Researcher: The target is an Immunity protein 63 domain-containing protein from Listeria: MDFYKEVEKTFKGYEQKHQLKLTKIDNNEVAFIGENYALGIGWSMDGIDLHYFTLDNLKLCKFSLDNLLNRKLTKIEREGILPSTTIYEKIINELIICERGFNNHFQELLMGETLSDYDNKEFVSNLEKSIIERELLPR

The starting design is an 84-residue minibinder: MSLEEELRELARELVRELIEEDGFSEEEILSVLREKGFIPEDAATLDDVIEGVFMILEFFQNDGSVEGAKKEFRRFREILRRRR

Modelled complex:
Amino acid sequence: MDFYKEVEKTFKGYEQKHQLKLTKIDNNEVAFIGENYALGIGWSMDGIDLHYFTLDNLKLCKFSLDNLLNRKLTKIEREGILPSTTIYEKIINELIICERGFNNHFQELLMGETLSDYDNKEFVSNLEKSIIERELLPR
Amino acid sequence: MSLEEELRELARELVRELIEEDGFSEEEILSVLREKGFIPEDAATLDDVIEGVFMILEFFQNDGSVEGAKKEFRRFREILRRRR
């Protein structure tokens, strides 16, 4: 499975629509890198991981969007999703649900107090730092 | 030794640890592997357990580095412990 290609296919048009550049971080993580933020999409044993990246005092910060997105999702985003049995089918289904969630709630996910919630802050890997940090502008 | 052979040997060692040291049954391990989609629904044997753990390691390895795969195996082991 090529995770970058699956994200590229599922989130088709996001680079142009949101002025982002899809970039590979590793085999199980990609990022849509914009001017002053990046959206990380990755996969773990717990499913799809979603992150918001920004600079704070020129240092890359990483925040989880998983709980925020899950609170916004309804039956609408899950409509027509086929049953899944393999890890590959499960990833594809979760990517579709995530894309629908972002498409329906994009501004709400990137605004307000969720980005100020330090409980959502996560460790930034060396790969994430080396690839994302220098592409962002200070806010 | 190829990366695949290395990961298969590691999978056998990790499965031995899950059963012999942690005390999980084959069915406890198979149940989570099926749920996560790493083995077929009809998987039933110790060889299937080993194959499922190999699939975790192979899926999460990054260009021959196994550190991410080992991290995800530890998450898998934690999921097993929570279900007891």

Where do they meet?

Modeller: Every structure and outcome here is computed, not measured. The target site includes a polar stretch, D26, N27 and N28; strand residue W43 with loop residues S44, M45 and D46; and a helix carrying I87, Y88 and K90. The binder meets it with helices 2, 3 and 4 and their connecting loops. Each mutant builds on the running best, initially the starting design, and its edits are dropped unless it takes over.

Researcher: In helix 2, binder K36 rests on target M45 and hydrogen-bonds to its backbone. Binder loop residue N62 touches target D26 and hydrogen-bonds to N27. With K36→W/N62→Q, is binding tightened or loosened?

Modeller: Greatly loosened, by the prediction. No reliable bound arrangement emerges. Tryptophan may be too bulky, or glutamine too long to keep asparagine's hydrogen bonds.

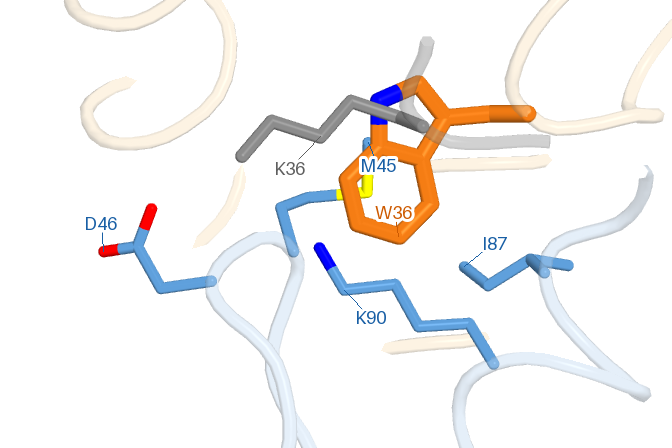
K36→W is shown near target M45, D46, I87 and K90, with the old side chain gray, the new one orange and target residues blue. Only one of the repeated predictions is pictured each time, with dashes for its possible hydrogen bonds; the discussion ignores those that don't recur across predictions.

Researcher: The backbones of binder E35 and F59 hydrogen-bond to target K90 and N28, respectively. The F59 ring, on helix 3, lies against target W43, I87 and I91, while binder Q61 grazes target N27. Does E35→I/F59→I/Q61→L sacrifice binding strength?

Modeller: No, predicted strength improves, making this the running best. I35 has no lasting contact, I59 sits against target W43 and Y88, and the L61 backbone bonds to target N27. Binder M55 also reaches target Y88, K36 forms a salt bridge with target D46, and N62 bonds to target N28, although K36 and F60 come off target M45. The smaller isoleucine may let helix 3 settle toward target Y88, but its contribution isn't isolated.

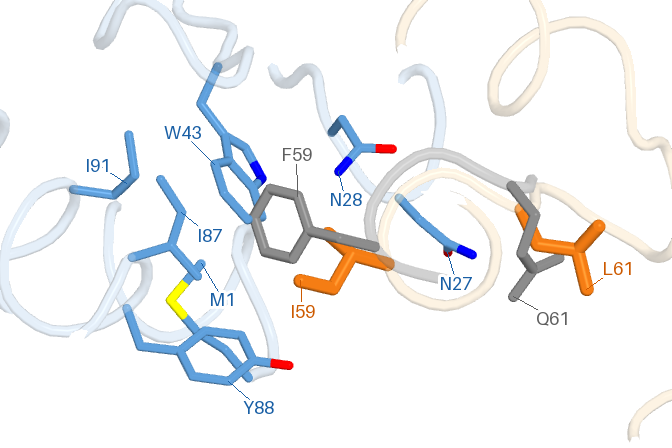
F59→I and Q61→L are shown with target residues including N27, W43 and Y88.

Researcher: K36→Q/M55→V changes those new partners of target D46 and Y88. Is it a stronger or weaker binder than the running best?

Modeller: Much weaker, as modelled, with no dependable placement. Glutamine lacks the charge for a salt bridge, and valine may be too short to reach target Y88.

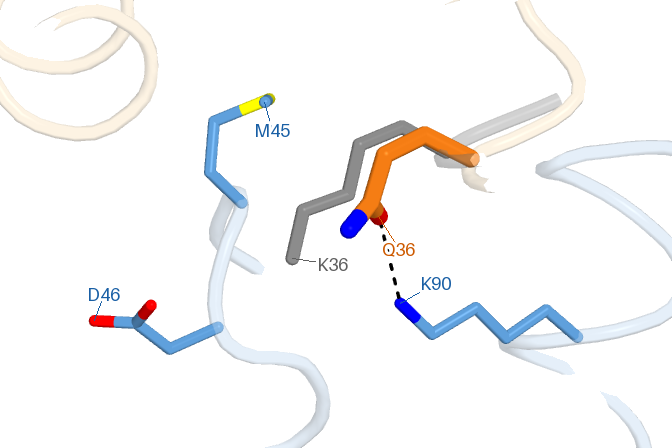
K36→Q is shown beside target M45, D46 and K90.

Researcher: Binder R34, in helix 2, brushes target T85, while N62 hydrogen-bonds to target N27 and N28. Is R34→Y/N62→L an upgrade or a downgrade?

Modeller: A large predicted downgrade. Y34 finds no steady partner, L62 merely leans on target N28, and binder F60 loses its contact there. Leucine's side chain cannot hydrogen-bond, which probably suits this polar stretch poorly.

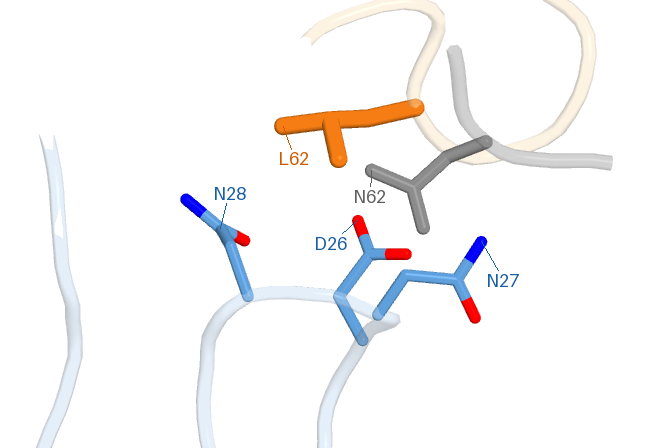
N62→L is shown beside target D26, N27 and N28.

Researcher: Binder M55, on helix 3, touches target Y88, and the L61 backbone bonds to target N27. Does M55→E/L61→Q gain affinity?

Modeller: Yes, computed affinity improves, and both edits carry forward. E55 stays against target Y88 and adds a hydrogen bond, plausibly because a carboxylate suits the tyrosine hydroxyl. The restored Q61 keeps the backbone bond, and F60 regains target M45. The gain comes despite losing K36's salt bridge, N62's bond to target N28 and binder R75's contact with target S44.

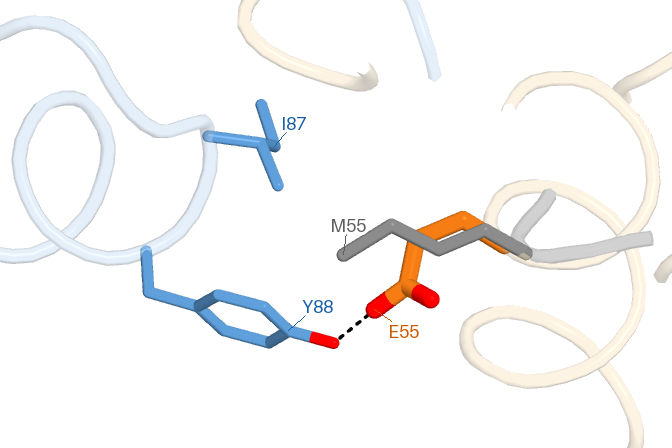
M55→E is shown beside target I87 and Y88.

Researcher: On helix 3, binder I56 touches target M45, and F60 spans target N28, W43, S44 and M45. Should I56→L/F60→E be considered a downgrade?

Modeller: Yes, a steep one in the prediction, which cannot place the binder with confidence. Putting a charge where a ring covered largely nonpolar surface seems the likelier cause.

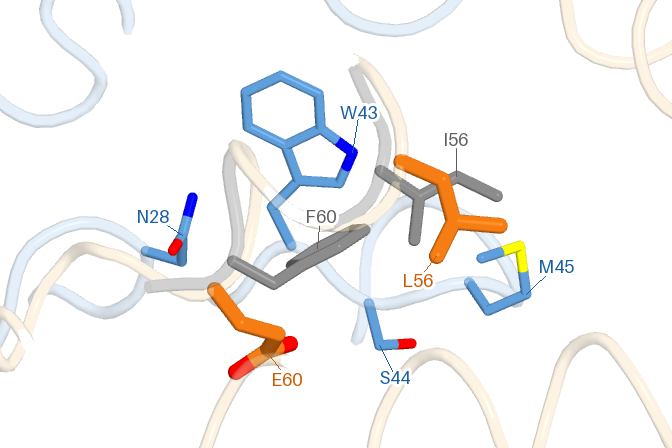
I56→L/F60→E is overlaid on the earlier design's pose, near target N28, W43, S44 and M45.

Researcher: On helix 4, binder E72 lies against target S44 and M45, hydrogen-bonding to the latter's backbone. Binder D63 and I79 only skim target N27 and M45, respectively. Does D63→S/E72→D/I79→R tighten or loosen binding?

Modeller: It loosens predicted binding sharply, leaving the contacts uncertain. Aspartate may fall short of the backbone that glutamate reaches, and arginine may be unwelcome beside the methionine.

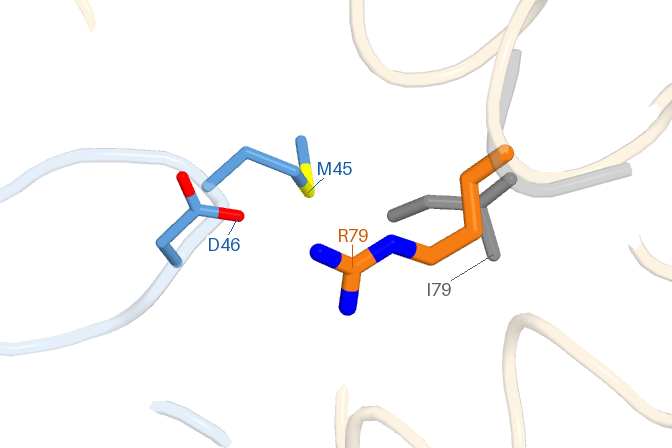
I79→R is overlaid on the earlier design's pose, near target M45 and D46.

Researcher: Binder loop residue G37 bonds backbone to backbone with target I87. I59 touches target W43 and Y88, its backbone now bonding to N28, and N62 bonds to target N27. Does G37→T/I59→F/N62→H sacrifice strength?

Modeller: Yes, much of the predicted strength, and no trustworthy pose remains. The starting design accommodates F59, so I suspect the loop edits more: threonine restricts the backbone, and histidine changes the hydrogen-bond geometry.

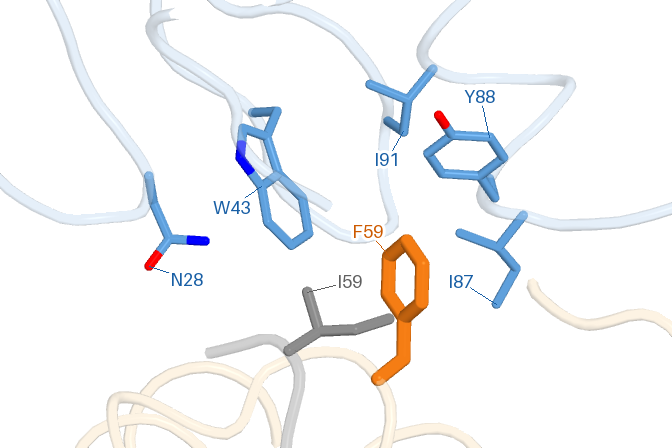
I59→F is shown among target N28, W43, I87, Y88 and I91.

Researcher: Binder E55 bonds to target Y88, while E72 and its helix 4 neighbour F76 both meet target M45. Is E55→R/E72→N/F76→W stronger or weaker?

Modeller: Far weaker, by computation, without a settled binding mode. Replacing both glutamates could cost two hydrogen bonds, and tryptophan could crowd the methionine.

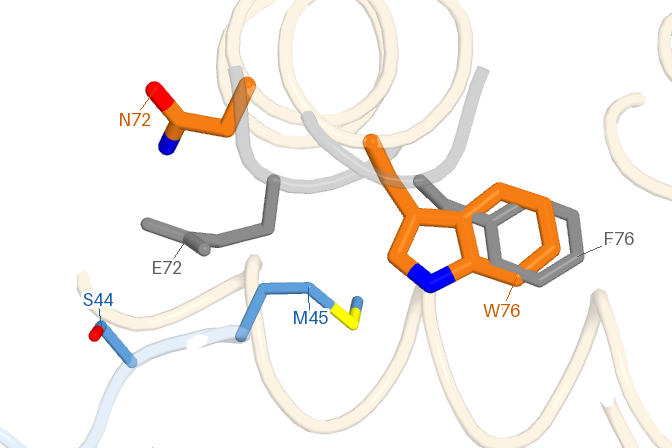
E72→N and F76→W are overlaid on the earlier design's pose, near target S44 and M45.

Researcher: Binder loop residue F38 lies across target M45 and I87, and I56 touches the same methionine. Is F38→Y/I56→M an upgrade or a downgrade?

Modeller: A major predicted downgrade, although both new residues keep those partners. F60 loses target M45 and Q61 its bond to target N27, but other contacts appear, including a salt bridge from binder R75 to target D46. The contacts don't explain so large a drop.

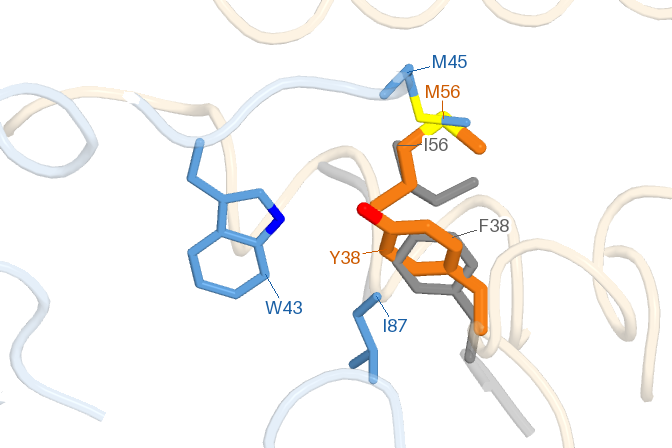
F38→Y/I56→M is shown beside target W43, M45 and I87.

Researcher: E55→Q/I56→V/D63→G alters the binder's hydrogen bond to target Y88, its packing against M45 and its light touch on N27. Does it gain affinity?

Modeller: No, expected affinity falls steeply, and the binder's position is unclear. Valine shortens a nonpolar contact, glutamine may accept a hydrogen bond less well, and glycine may slacken the loop.

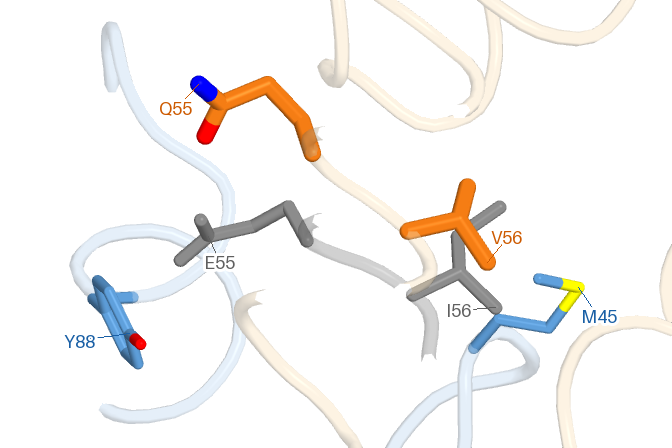
E55→Q and I56→V are shown beside target M45 and Y88.

Researcher: Binder I35 and D63 hardly reach target K90 and N27, respectively, whereas F76 presses on target M45. Should I35→V/D63→L/F76→Y count as a downgrade?

Modeller: Yes, a large one as modelled, with no convincing complex. Tyrosine's hydroxyl may be awkward to bury against methionine, or the binder loop may need its aspartate.

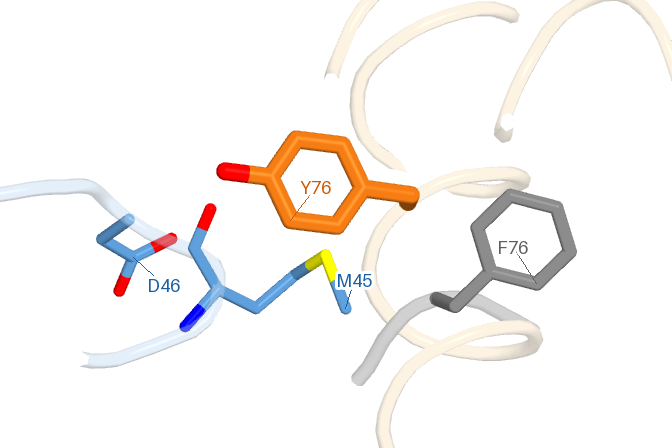
F76→Y is overlaid on the earlier design's pose, near target M45 and D46.

Researcher: Binder E55 and I59 share target Y88, and I59 also meets target W43 and N28. With E55→R/I59→V, is binding tightened or loosened?

Modeller: Loosened, the prediction suggests, though not drastically. V59 keeps isoleucine's contacts, but R55 has no stable partner and Q61 loses its bond to target N27. That points toward the missing glutamate, without clearing valine.

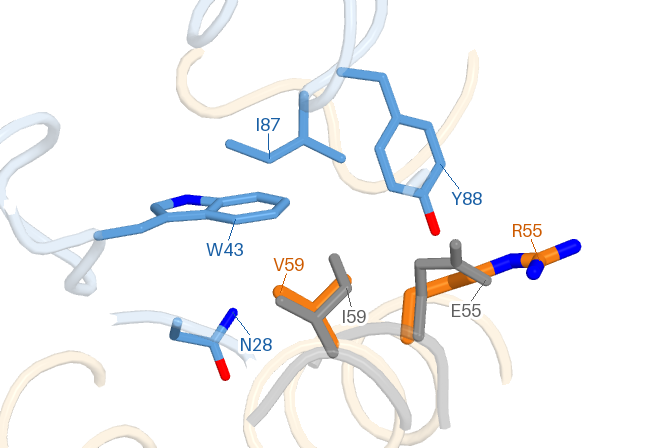
E55→R/I59→V is shown among target N28, W43, I87 and Y88.

Researcher: Binder F38 covers target M45 and I87, and E72 bonds to the target's M45 backbone. Does F38→I/E72→L sacrifice strength?

Modeller: Yes, predicted strength drops heavily, and the binder shifts. I38 keeps both partners and adds target W43, while L72 moves to target N28. K36 regains its salt bridge, but hydrogen bonds from binder G37, E55 and I59 disappear. The replaced residues probably help keep the whole interface aligned.

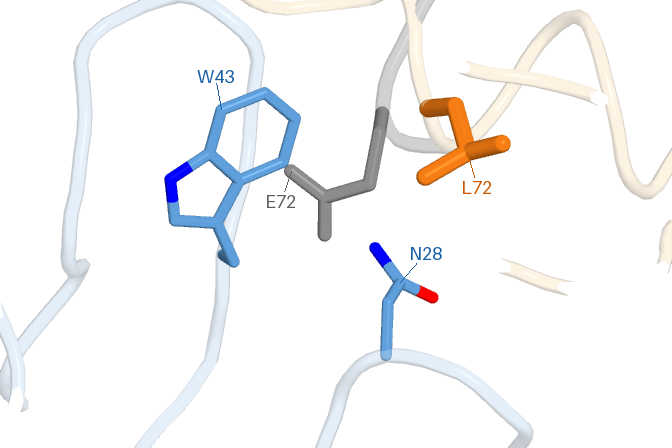
E72→L is shown near target N28 and W43, with the old binder overlaid on the new pose.

Researcher: In the running best, I35 brushes target K90, K36 skims target M45, I87 and K90, and E72 holds the target's M45 backbone. Is I35→Y/K36→E/E72→M stronger or weaker?

Modeller: Much weaker in the prediction, with no credible placement. Methionine cannot reproduce glutamate's hydrogen bond, and E36 might repel target D46.

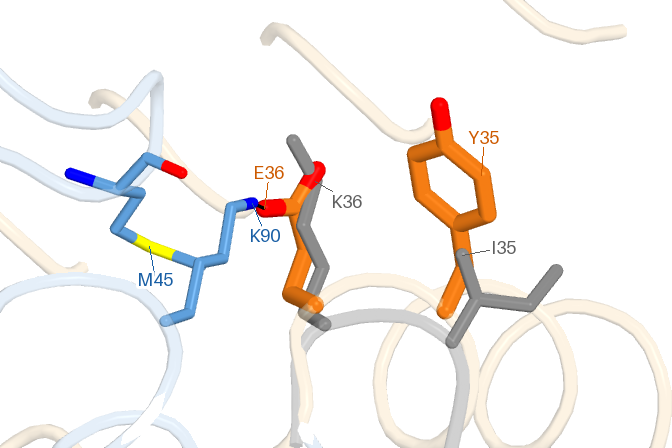
I35→Y and K36→E are shown beside target M45 and K90.

Researcher: In the binder's loops, F38 meets target M45 and I87, Q61 bonds through its backbone to target N27, and D63 grazes that asparagine. Is F38→M/Q61→A/D63→E an upgrade or a downgrade?

Modeller: A severe computed downgrade, with the pose unresolved. Position 61 makes its bond as either leucine or glutamine, so losing the flat F38 ring is a likelier cause, though D63→E could contribute.

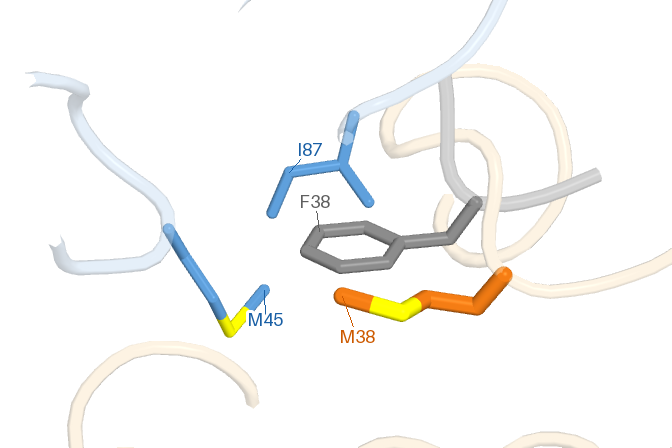
F38→M is shown beside target M45 and I87.

Researcher: Binder G37 pairs with the backbone of target I87, and F60 sits among target N28, W43, S44 and M45. Does G37→R/F60→Y gain affinity?

Modeller: No, modelled affinity is greatly reduced, and the contacts can't be trusted. The close backbone approach may require glycine, and the space around F60 may not admit an extra hydroxyl.

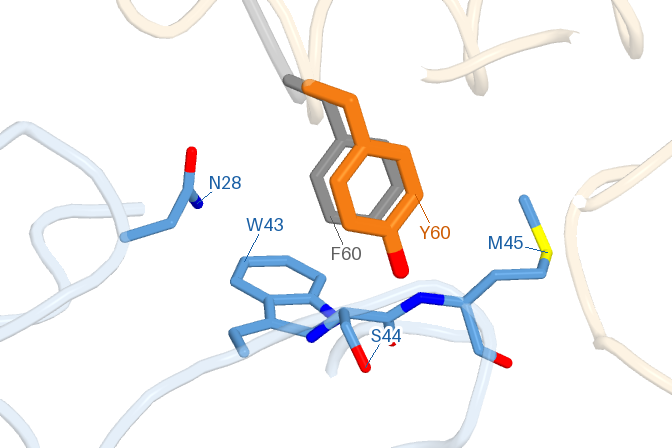
F60→Y is overlaid on the earlier design's pose, near target N28, W43, S44 and M45.

Researcher: Binder I59 and F60 both lean on target W43, also reaching target Y88 and M45, respectively. Should I59→N/F60→M be considered a downgrade?

Modeller: Yes, a large predicted one, without a well-defined complex. Polar asparagine and flexible methionine probably cover this aromatic patch poorly.

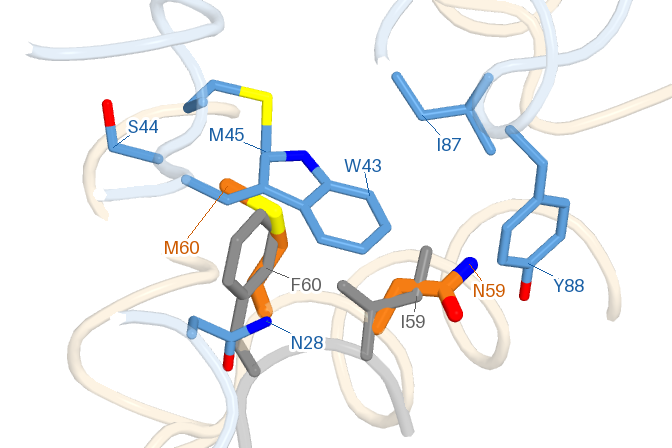
I59→N/F60→M is overlaid on the earlier design's pose, near target N28, W43, M45 and Y88.

Researcher: Binder I56 rests against target M45, and D63 only brushes target N27. With I56→Y/D63→L, is binding tightened or loosened?

Modeller: Greatly loosened, as computed, with no assured pose. Tyrosine may overfill the space beside the methionine. Every mutant changing D63 fares badly, so it might support the loop, but it is never changed alone.

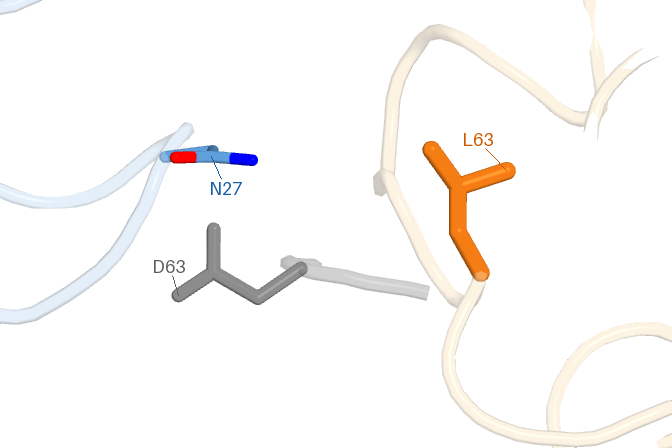
D63→L is overlaid on the earlier design's pose, near target N27.

Researcher: Which design is best overall?

Modeller: The one carrying E35→I/M55→E/F59→I, with position 61 back to glutamine. It has a confidently modelled interface and is predicted to bind far better than the start: MSLEEELRELARELVRELIEEDGFSEEEILSVLRIKGFIPEDAATLDDVIEGVFEILEIFQNDGSVEGAKKEFRRFREILRRRR

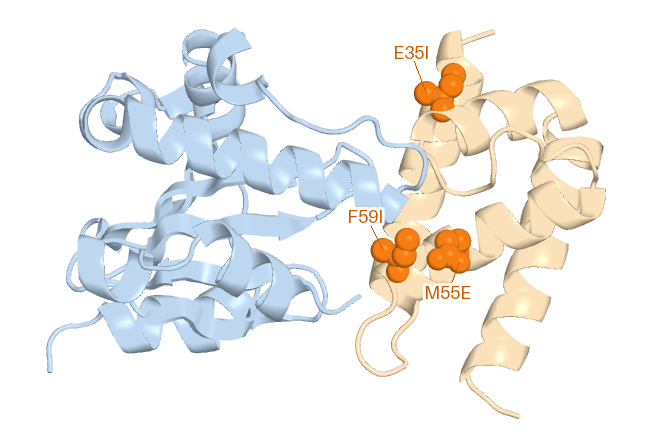
The whole final complex is shown with the target pale blue, the binder pale orange and side chains that differ from the start as orange spheres.

Researcher: What does this target want from a binder?

Modeller: The predictions favor a close, mostly nonpolar enclosure of target M45, built from binder F38, I56, F60 and F76, with R75 alongside. Against target W43 and Y88 they favor a compact hydrophobic residue, isoleucine, at binder position 59, with glutamate at 55 to hydrogen-bond to the tyrosine. Other hydrogen bonds appear to align this core: binder G37 to the backbone of target I87, E72 to the backbone of target M45, and N62 and the Q61 backbone to target N27.

They disfavor mutants that resize the residues around target M45 or add hydroxyls or charge there, replace binder G37, N62 or E72, or put arginine at 55. Because the edits always come in groups, each preference is an inference, but fit and hydrogen-bond geometry seem to matter more than an added salt bridge to target D46.